A binder for this site on the DUF2288 domain-containing protein from Pseudomonadota faces a problem of mixed chemistry. A tryptophan and several aliphatic side chains lie among lysines, amides, an aspartate and exposed backbone. Covering nonpolar surface is generally favorable, but any polar group that loses its water in the process needs a new partner.

The target sequence is: MEQPPNISAPGNTATDSYQALKTKLNKETAKINWQELQRHYASGAVIAVANGNDLIEVACQFSLDNKEAVEQWLTSGAMVKVDDQQAAQWFEQQATLWAVVVAPWVLVQEIVQPL

The starting binder, a nanobody (VHH), is: ELQLVESGGGLVQAGGSLTVSCAASGDLSDYNSMGWSRQAPGKERELVAEIERSGITDYADTVKGRFTISRDNAKNTLYLQMNSLKPEDTAMYYCAAQRPGGGGPSTHWGQGTQVTVSG

Modelled complex:
Amino acid sequence: MEQPPNISAPGNTATDSYQALKTKLNKETAKINWQELQRHYASGAVIAVANGNDLIEVACQFSLDNKEAVEQWLTSGAMVKVDDQQAAQWFEQQATLWAVVVAPWVLVQEIVQPL
Amino acid sequence: ELQLVESGGGLVQAGGSLTVSCAASGDLSDYNSMGWSRQAPGKERELVAEIERSGITDYADTVKGRFTISRDNAKNTLYLQMNSLKPEDTAMYYCAAQRPGGGGPSTHWGQGTQVTVSG
């Protein structure tokens, strides 16, 4: 089964301002241990971006309040709110994740090929 | 395509110092972290040091206080300064660059440079 195409945000045209936002959010993306996100998880603010999807593009569209892109990713399963089963797994594994804050949300993605 | 080329390895006496370098060519704009891992014969590869684009660093416990990772963004070069070297630091040292999701592999590896600590 082929992986679904990576969904580009609607109106995805590269501009200087969009590229600047992308660079900013890339610089703000960091690795964090799941244990450090417990308050954000408890408030329901953590959203997982599925592997194969571009975390930085997702973060950009959240920052631009692109409701259509967010709806498409939720419908396709490219991103989901972190549920209790996933949270428990990451807690037990002491998982380290990619994370970027786009207030009030924290977007996370698993590290597929660790260093 | 991104290419990572390590250099600076060699033979050094215990207690000595050595700097290994990793020259990157190609587009690093999508890569959020770079780092050094090492593999000794018969052992699994282990992370030695990592530096994120933000400047945040992380070190293996076995090298904390002895090794320093740094990056020169103007030269696209990653460095590992190794001080107070021990025979157990002997390994092939690999440079790597890592990015979150998107197209292509998330981790890109160099070919490695051998560090051998005698004594």

All structures and binding outcomes here are computed, not measured. Numbering runs sequentially along each chain, without an antibody scheme.

The starting model uses all three binding loops. In CDR1, N32 hydrogen-bonds to target N26 and rests against target W98. In CDR2, E50 forms a salt bridge with target K31. In CDR3, Q98 hydrogen-bonds to target K31 and Q113, P100 lies against target L55, I56 and W98, and S106 and T107 bond to target Q113. Framework residues L47 and W109 meet target L115.

Each variant is made from, and compared with, the best design so far, called the working design. Substitutions always refer to the binder.

## Variant 1: R99->L

R99->L, in CDR3, is predicted to weaken binding. The arginine only grazes target W98, yet with leucine the binder cannot be placed reliably. So light a contact does not explain the loss, and the starting design stays in place.

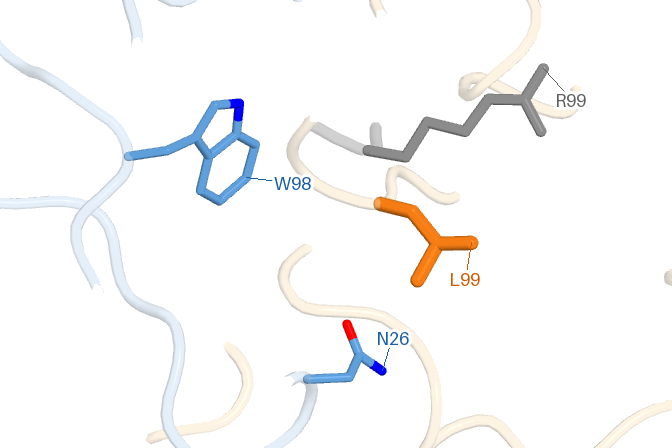
R99->L is shown near target N26 and W98, with the old side chain gray, the new one orange and target residues blue. Throughout, dashed lines are the polar contacts of just the one model drawn; a bond that most other predictions lack is treated as absent in the text.

## Variant 2: G101->S and G104->N

With G101->S and G104->N in CDR3, the modelled interface improves. S101 keeps the backbone hydrogen bond to target Q109 and adds a bond to target N51, while binder S106 loses its side-chain bond to target Q113. Position 104 makes no lasting contact before or after. The serine hydroxyl is a plausible source of the gain, but the substitutions are not tested apart. Both enter the working design.

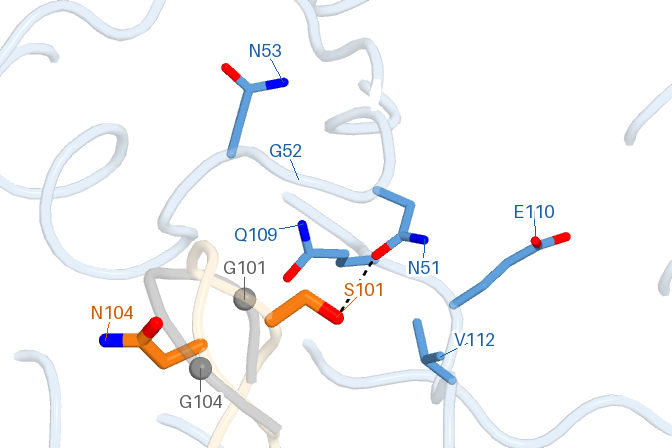
G101->S and G104->N are shown with target N51, G52, N53, Q109, E110 and V112.

## Variant 3: S29->F and R99->F

Pairing S29->F in CDR1 with R99->F in CDR3 is predicted to be harmful. F29 reaches target T23, where serine only brushed target N26, but F99 engages target W98 no more than arginine did. Binder P100 gains contact with target T29, while R53 loses its hydrogen bond to target N26 and W109 loses target L115. The new packing apparently fails to repay those losses, and the pair is dropped.

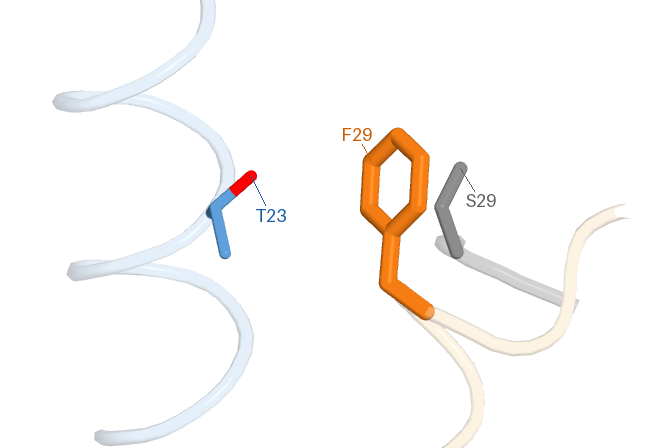
S29->F is shown beside target T23.

## Variant 4: Y31->A and E52->K

Predicted binding is far weaker with Y31->A in CDR1 and E52->K in CDR2. In the working design, Y31 skims target N26 and E52 skims target A30 and K31; the variant has no dependable bound arrangement. A lysine beside target K31 could cause repulsion, though removing the tyrosine ring may also unsettle CDR1. Neither is kept.

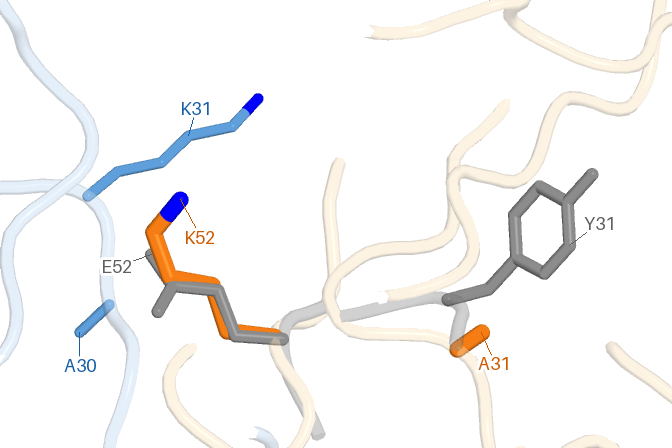
E52->K and Y31->A are laid onto the earlier design's pose, with target A30 and K31.

## Variant 5: S101->M and G102->D

The CDR3 substitutions S101->M and G102->D are predicted to be damaging. Position 101 gives up its hydrogen bonds to target N51 and Q109, leaving methionine in marginal contact with target D54. D102 brings a negative charge close to that same aspartate. Lost bonds and repulsion could each contribute, and the working design is unchanged.

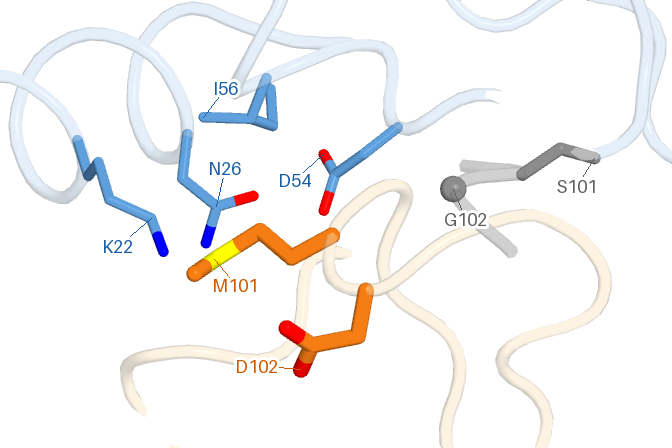
S101->M and G102->D are shown with target K22, N26, D54 and I56, the old binder laid onto the new pose.

## Variant 6: G102->L

The modelled interface deteriorates sharply with G102->L in CDR3. Glycine lies lightly along target G52, N53 and D54, and leucine yields no convincing complex. The loop may lack room for a bulky side chain here, or may need a backbone shape that glycine adopts easily. G102 stays.

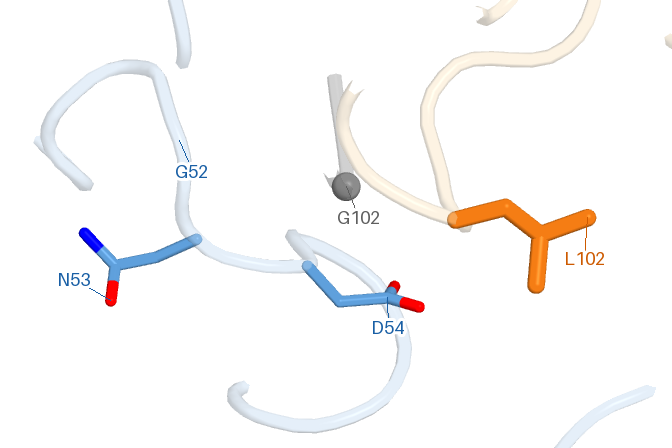
G102->L is shown beside target G52, N53 and D54.

## Variant 7: Q98->E and R99->N

Together, Q98->E and R99->N in CDR3 are predicted to weaken binding. E98 forms a salt bridge with target K31 but loses the hydrogen bond to the backbone of target Q113, consistent with a carboxylate's inability to donate one. N99 gains a hydrogen bond to target N26.

Neighboring contacts rearrange too: binder G102 bonds to target D54, P100 trades target L55 for T29, and S101 loses its bond to target Q109. A new salt bridge has to be weighed against everything that shifts with it. The pair is set aside.

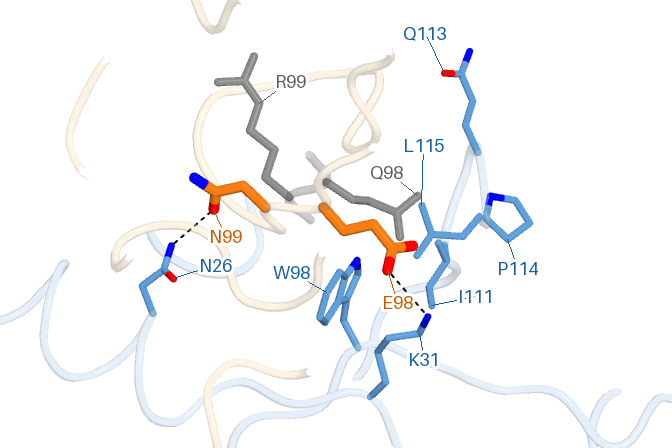
Q98->E and R99->N are shown with target N26, K31, W98, I111, Q113, P114 and L115.

## Variant 8: E52->M

E52->M, in CDR2, is predicted to strengthen binding. Where glutamate hardly reached target A30 and K31, methionine settles against both and against target W98. Binder R53 also gains packing with target N26. A flexible nonpolar chain probably suits the alanine methyl group and the hydrocarbon stem of the lysine, whose charge already has a partner in binder E50. M52 joins the working design.

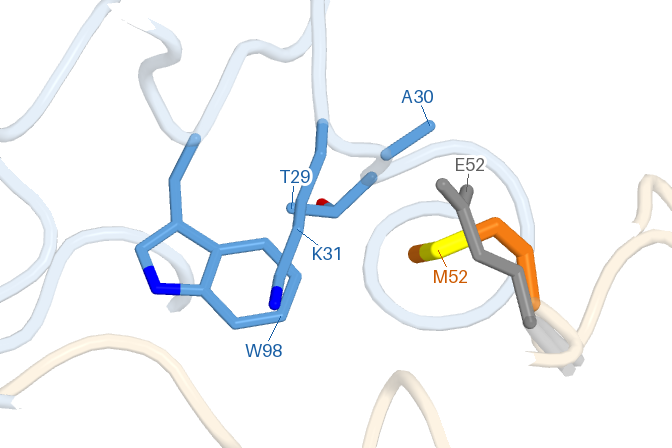
E52->M is shown with target T29, A30, K31 and W98.

## Variant 9: Y31->Q and S33->T

In CDR1, Y31->Q with S33->T is predicted to be advantageous. Q31 hydrogen-bonds through its backbone to target N26, which tyrosine only grazed, although binder R53 loses its own bond to that residue. Serine had only faint contact with target K31, W98 and L115, whereas T33 presses against the lysine, plausibly through its extra methyl group. Both substitutions are carried forward.

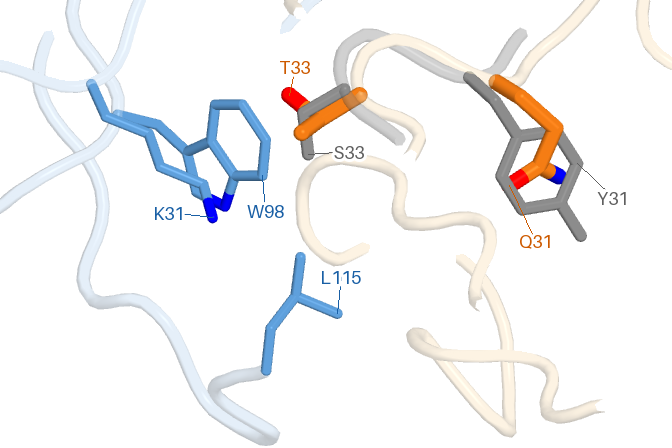
S33->T and Y31->Q are shown with target K31, W98 and L115.

## Variant 10: N32->Y

Predicted binding is much weaker after N32->Y in CDR1. The asparagine hydrogen-bonds to the side chain of target N26 and the backbones of target N26 and T29, and leans on target W98. Tyrosine holds no steady contact at all. New interactions elsewhere, including a salt bridge from binder D30 to target K27, do not compensate. The compact amide seems to fit a polar niche that the ring cannot use, and N32 remains.

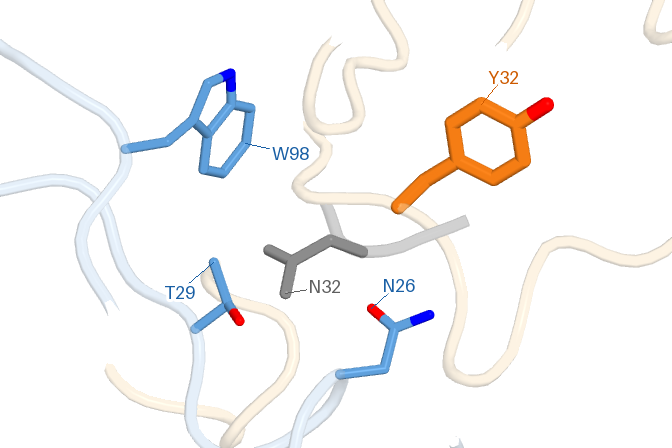
N32->Y is shown with target N26, T29 and W98.

## Variant 11: R99->G and S101->G

R99->G and S101->G, both in CDR3, are predicted to be very harmful. In the current working design, S101 hydrogen-bonds to the backbone of target G52 and both packs against and bonds to target Q109. Glycine keeps only its backbone bond to the latter. Position 99 still just brushes target W98, and binder S106 loses its backbone bond to target Q113. Beyond removing contacts, the glycines may make the loop too flexible. Neither is adopted.

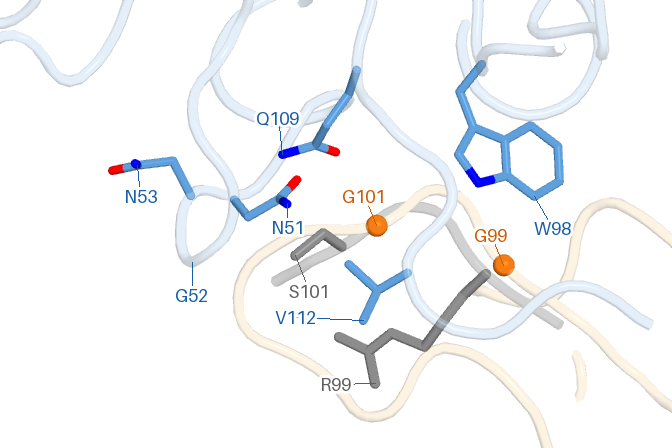
S101->G and R99->G are shown with target N51, G52, N53, W98, Q109 and V112.

## Variant 12: P100->E

With P100->E in CDR3, the modelled interface deteriorates severely. Proline sits against the hydrophobic cluster of target L55, I56 and W98, and the glutamate variant finds no reliable placement. Burying a carboxylate there would be costly, and the loop would also lose proline's backbone restraint. P100 is retained.

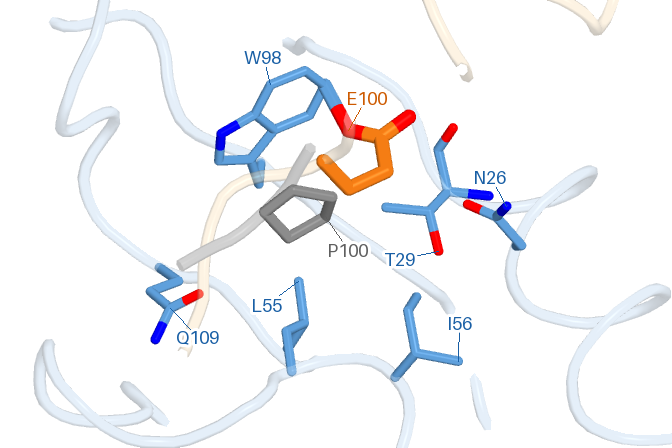
P100->E is shown with target N26, T29, L55, I56, W98 and Q109.

## Variant 13: Q98->Y and P105->N

Combining Q98->Y and P105->N in CDR3 is predicted to weaken binding greatly. Binder Q98 links target K31 to the backbone of target Q113 while resting on target W98 and L115; P105 scarcely meets target Q113. The variant's position on the target is uncertain. Tyrosine may be too large for the glutamine's space, or losing proline may reshape the loop. Both are discarded.

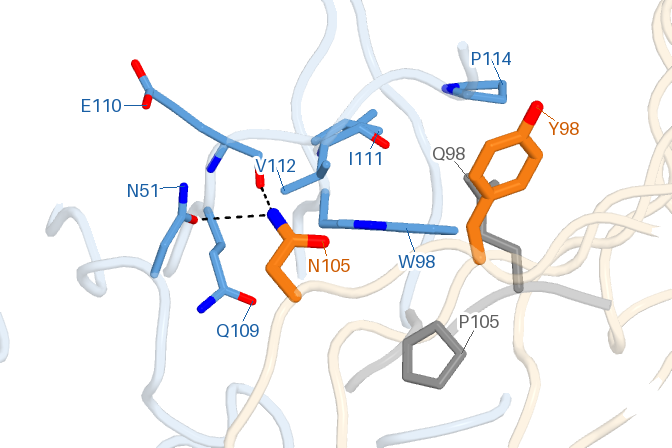
Q98->Y and P105->N are shown with target N51, W98, Q109, E110, I111, V112 and P114.

## Variant 14: T33->S

The reversion T33->S in CDR1 is predicted to be harmful. Packing against target K31 fades to a light touch. Among other shifts, binder N32 loses its bond to the backbone of target T29 and P100 loses target I56, though R53 regains its bond to target N26. Because binder Q31 is still present, this comparison isolates position 33 and suggests that threonine's methyl group matters in itself. T33 stays.

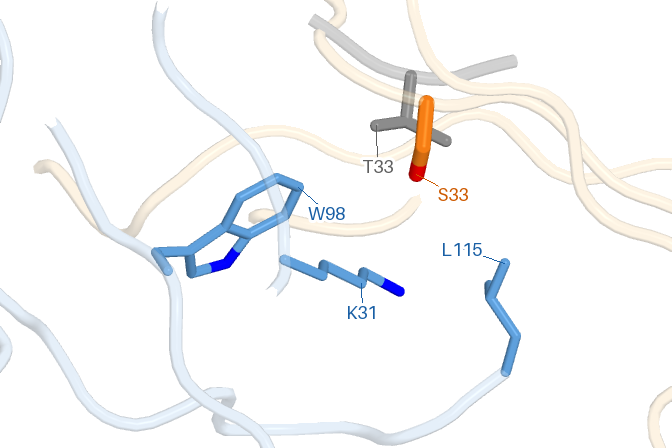
T33->S is shown with target K31, W98 and L115.

## Variant 15: E50->D and S106->L

E50->D in CDR2 with S106->L in CDR3 is predicted to be highly damaging. The shorter aspartate preserves the salt bridge to target K31 but no longer packs against it. S106, which by now bonds to target Q113 through both backbone and side chain, gives way to a leucine that merely rests on target V112 and Q113. Binder P100 also loses target L55, and S101 its bond to target Q109. Either substitution could be responsible, and neither is kept.

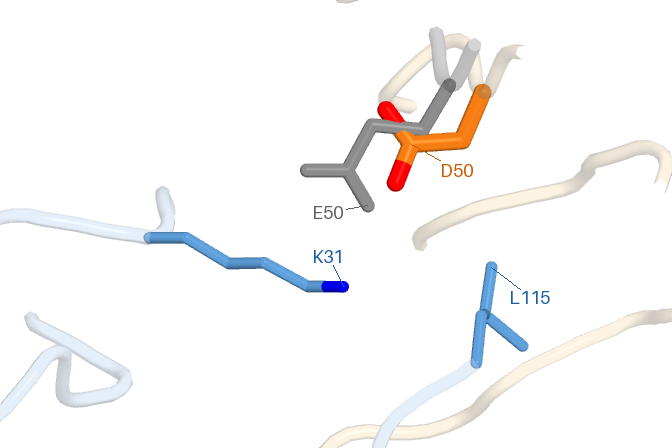
E50->D is shown with target K31 and L115.

## Variant 16: S54->W and P100->L

Predicted binding is far weaker with S54->W in CDR2 and P100->L in CDR3. W54 bonds to the backbone of target K27, which serine barely reached, and lies against target E28. L100 keeps target W98 and gains a backbone bond to target N26, but leaves target L55 and I56. The whole binder shifts, costing Q98 its bond to target K31 and S101 its bond to target Q109. The added contacts appear to come at the expense of CDR3's fit, and the pair is rejected.

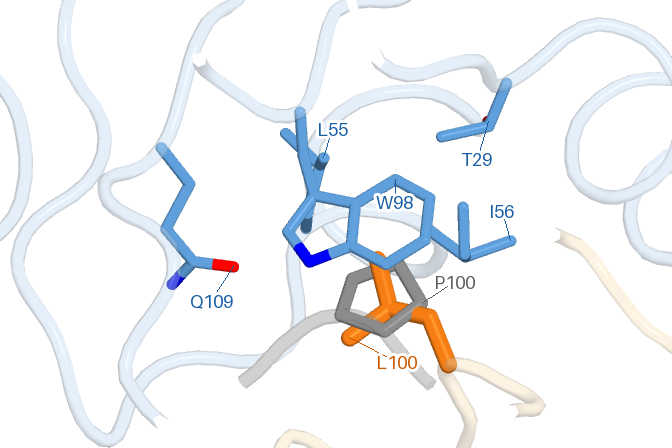
P100->L is shown with target T29, L55, I56, W98 and Q109.

## Variant 17: G35->S

G35->S, at the end of CDR1, is predicted to weaken binding severely. Glycine makes only glancing contact with target L115, and with serine no trustworthy complex emerges. The contacts do not explain so large an effect, although even a small side chain might crowd its neighbors here. G35 remains.

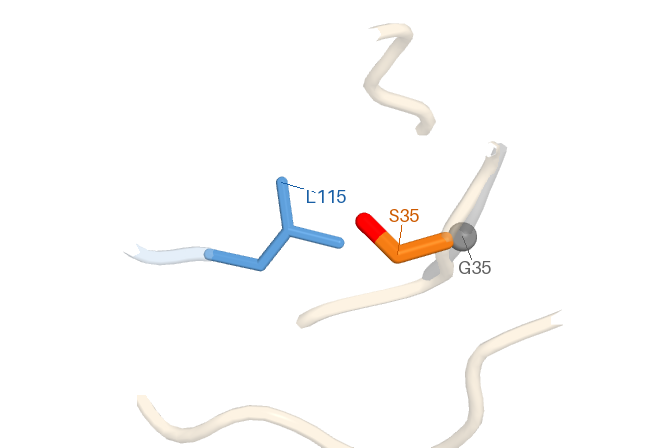
G35->S is laid onto the earlier design's pose, near target L115.

## Variant 18: S54->W and S101->R

The modelled interface deteriorates greatly when S54->W in CDR2 accompanies S101->R in CDR3. Binder S54 only skims target K27, whereas S101 is hydrogen-bonded between target G52 and Q109. The variant cannot be positioned with confidence. Arginine may overfill the serine's space, but the tryptophan is never tested alone and could share the blame. Both serines stay.

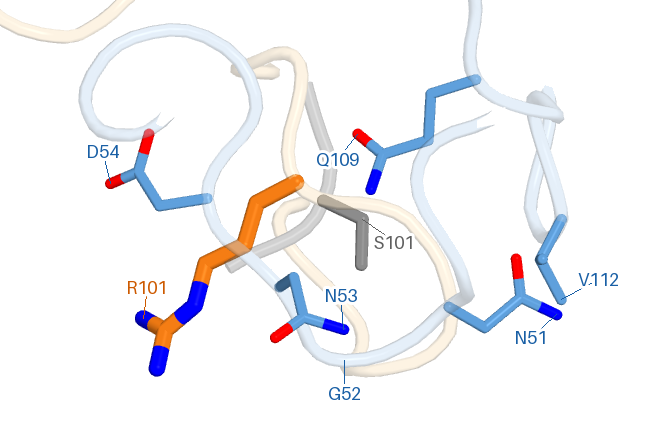
S101->R is shown with target N51, G52, N53, D54, Q109 and V112.

## Variant 19: Q98->F and P100->D

The CDR3 pair Q98->F and P100->D is predicted to be very damaging. No dependable bound structure results. Phenylalanine cannot reproduce glutamine's hydrogen bonds to target K31 and Q113, and aspartate would bring charge to proline's place against target L55, I56 and W98. Both mismatches are plausible causes, and neither substitution is carried forward.

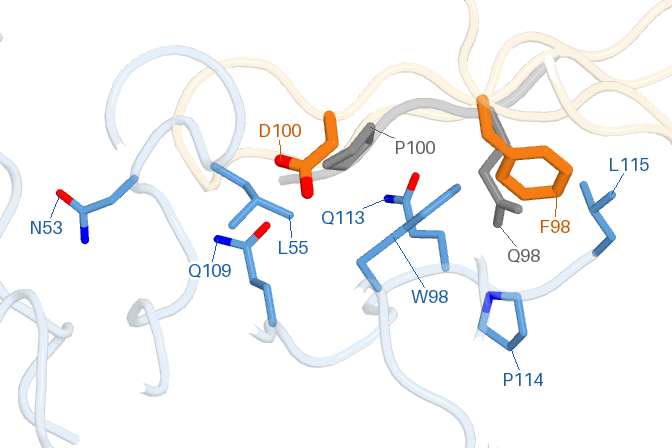
Q98->F and P100->D are laid onto the earlier design's pose, with target N53, L55, W98, Q109, Q113, P114 and L115.

## The resulting design

The best design overall is variant 9, which carries Y31->Q, S33->T, E52->M, G101->S and G104->N. Its interface is modelled with confidence, and its predicted binding is far stronger than that of the starting nanobody.

Its sequence is: ELQLVESGGGLVQAGGSLTVSCAASGDLSDQNTMGWSRQAPGKERELVAEIMRSGITDYADTVKGRFTISRDNAKNTLYLQMNSLKPEDTAMYYCAAQRPSGGNPSTHWGQGTQVTVSG

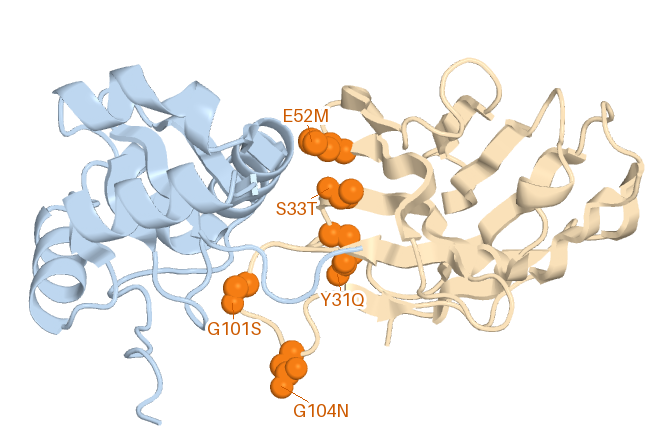
The whole final complex is shown with the target pale blue, the binder pale orange and the side chains that differ from the start as orange spheres.

## What the target asks of a binder

Around target K31, the predictions favor engaging the whole lysine. Binder E50 pairs with its charge, Q98 offers a neutral amide that also reaches the backbone of target Q113, and T33 and M52 supply packing. Threonine and methionine each have the support of a single-substitution comparison.

At the hydrophobic cluster of target L55, I56 and W98, they favor the compact, nonpolar ring of binder P100. The surrounding polar groups are best served by small hydrogen-bonding residues: N32 for target N26 and T29, S101 for target G52 and Q109, and S106 and T107 for target Q113. The evidence for the serines comes from paired substitutions, while T107, like L47 and W109 against target L115, is supported by modelled contacts alone.

The predictions disfavor an acid at binder position 100 and an aromatic ring at 32. Less directly, they argue against rings at binder position 98, long side chains at 101, and like charges beside target K31 or D54. They also favor keeping binder G35, R99 and G102: these hardly touch the target, yet the lone replacement tried at each weakens predicted binding.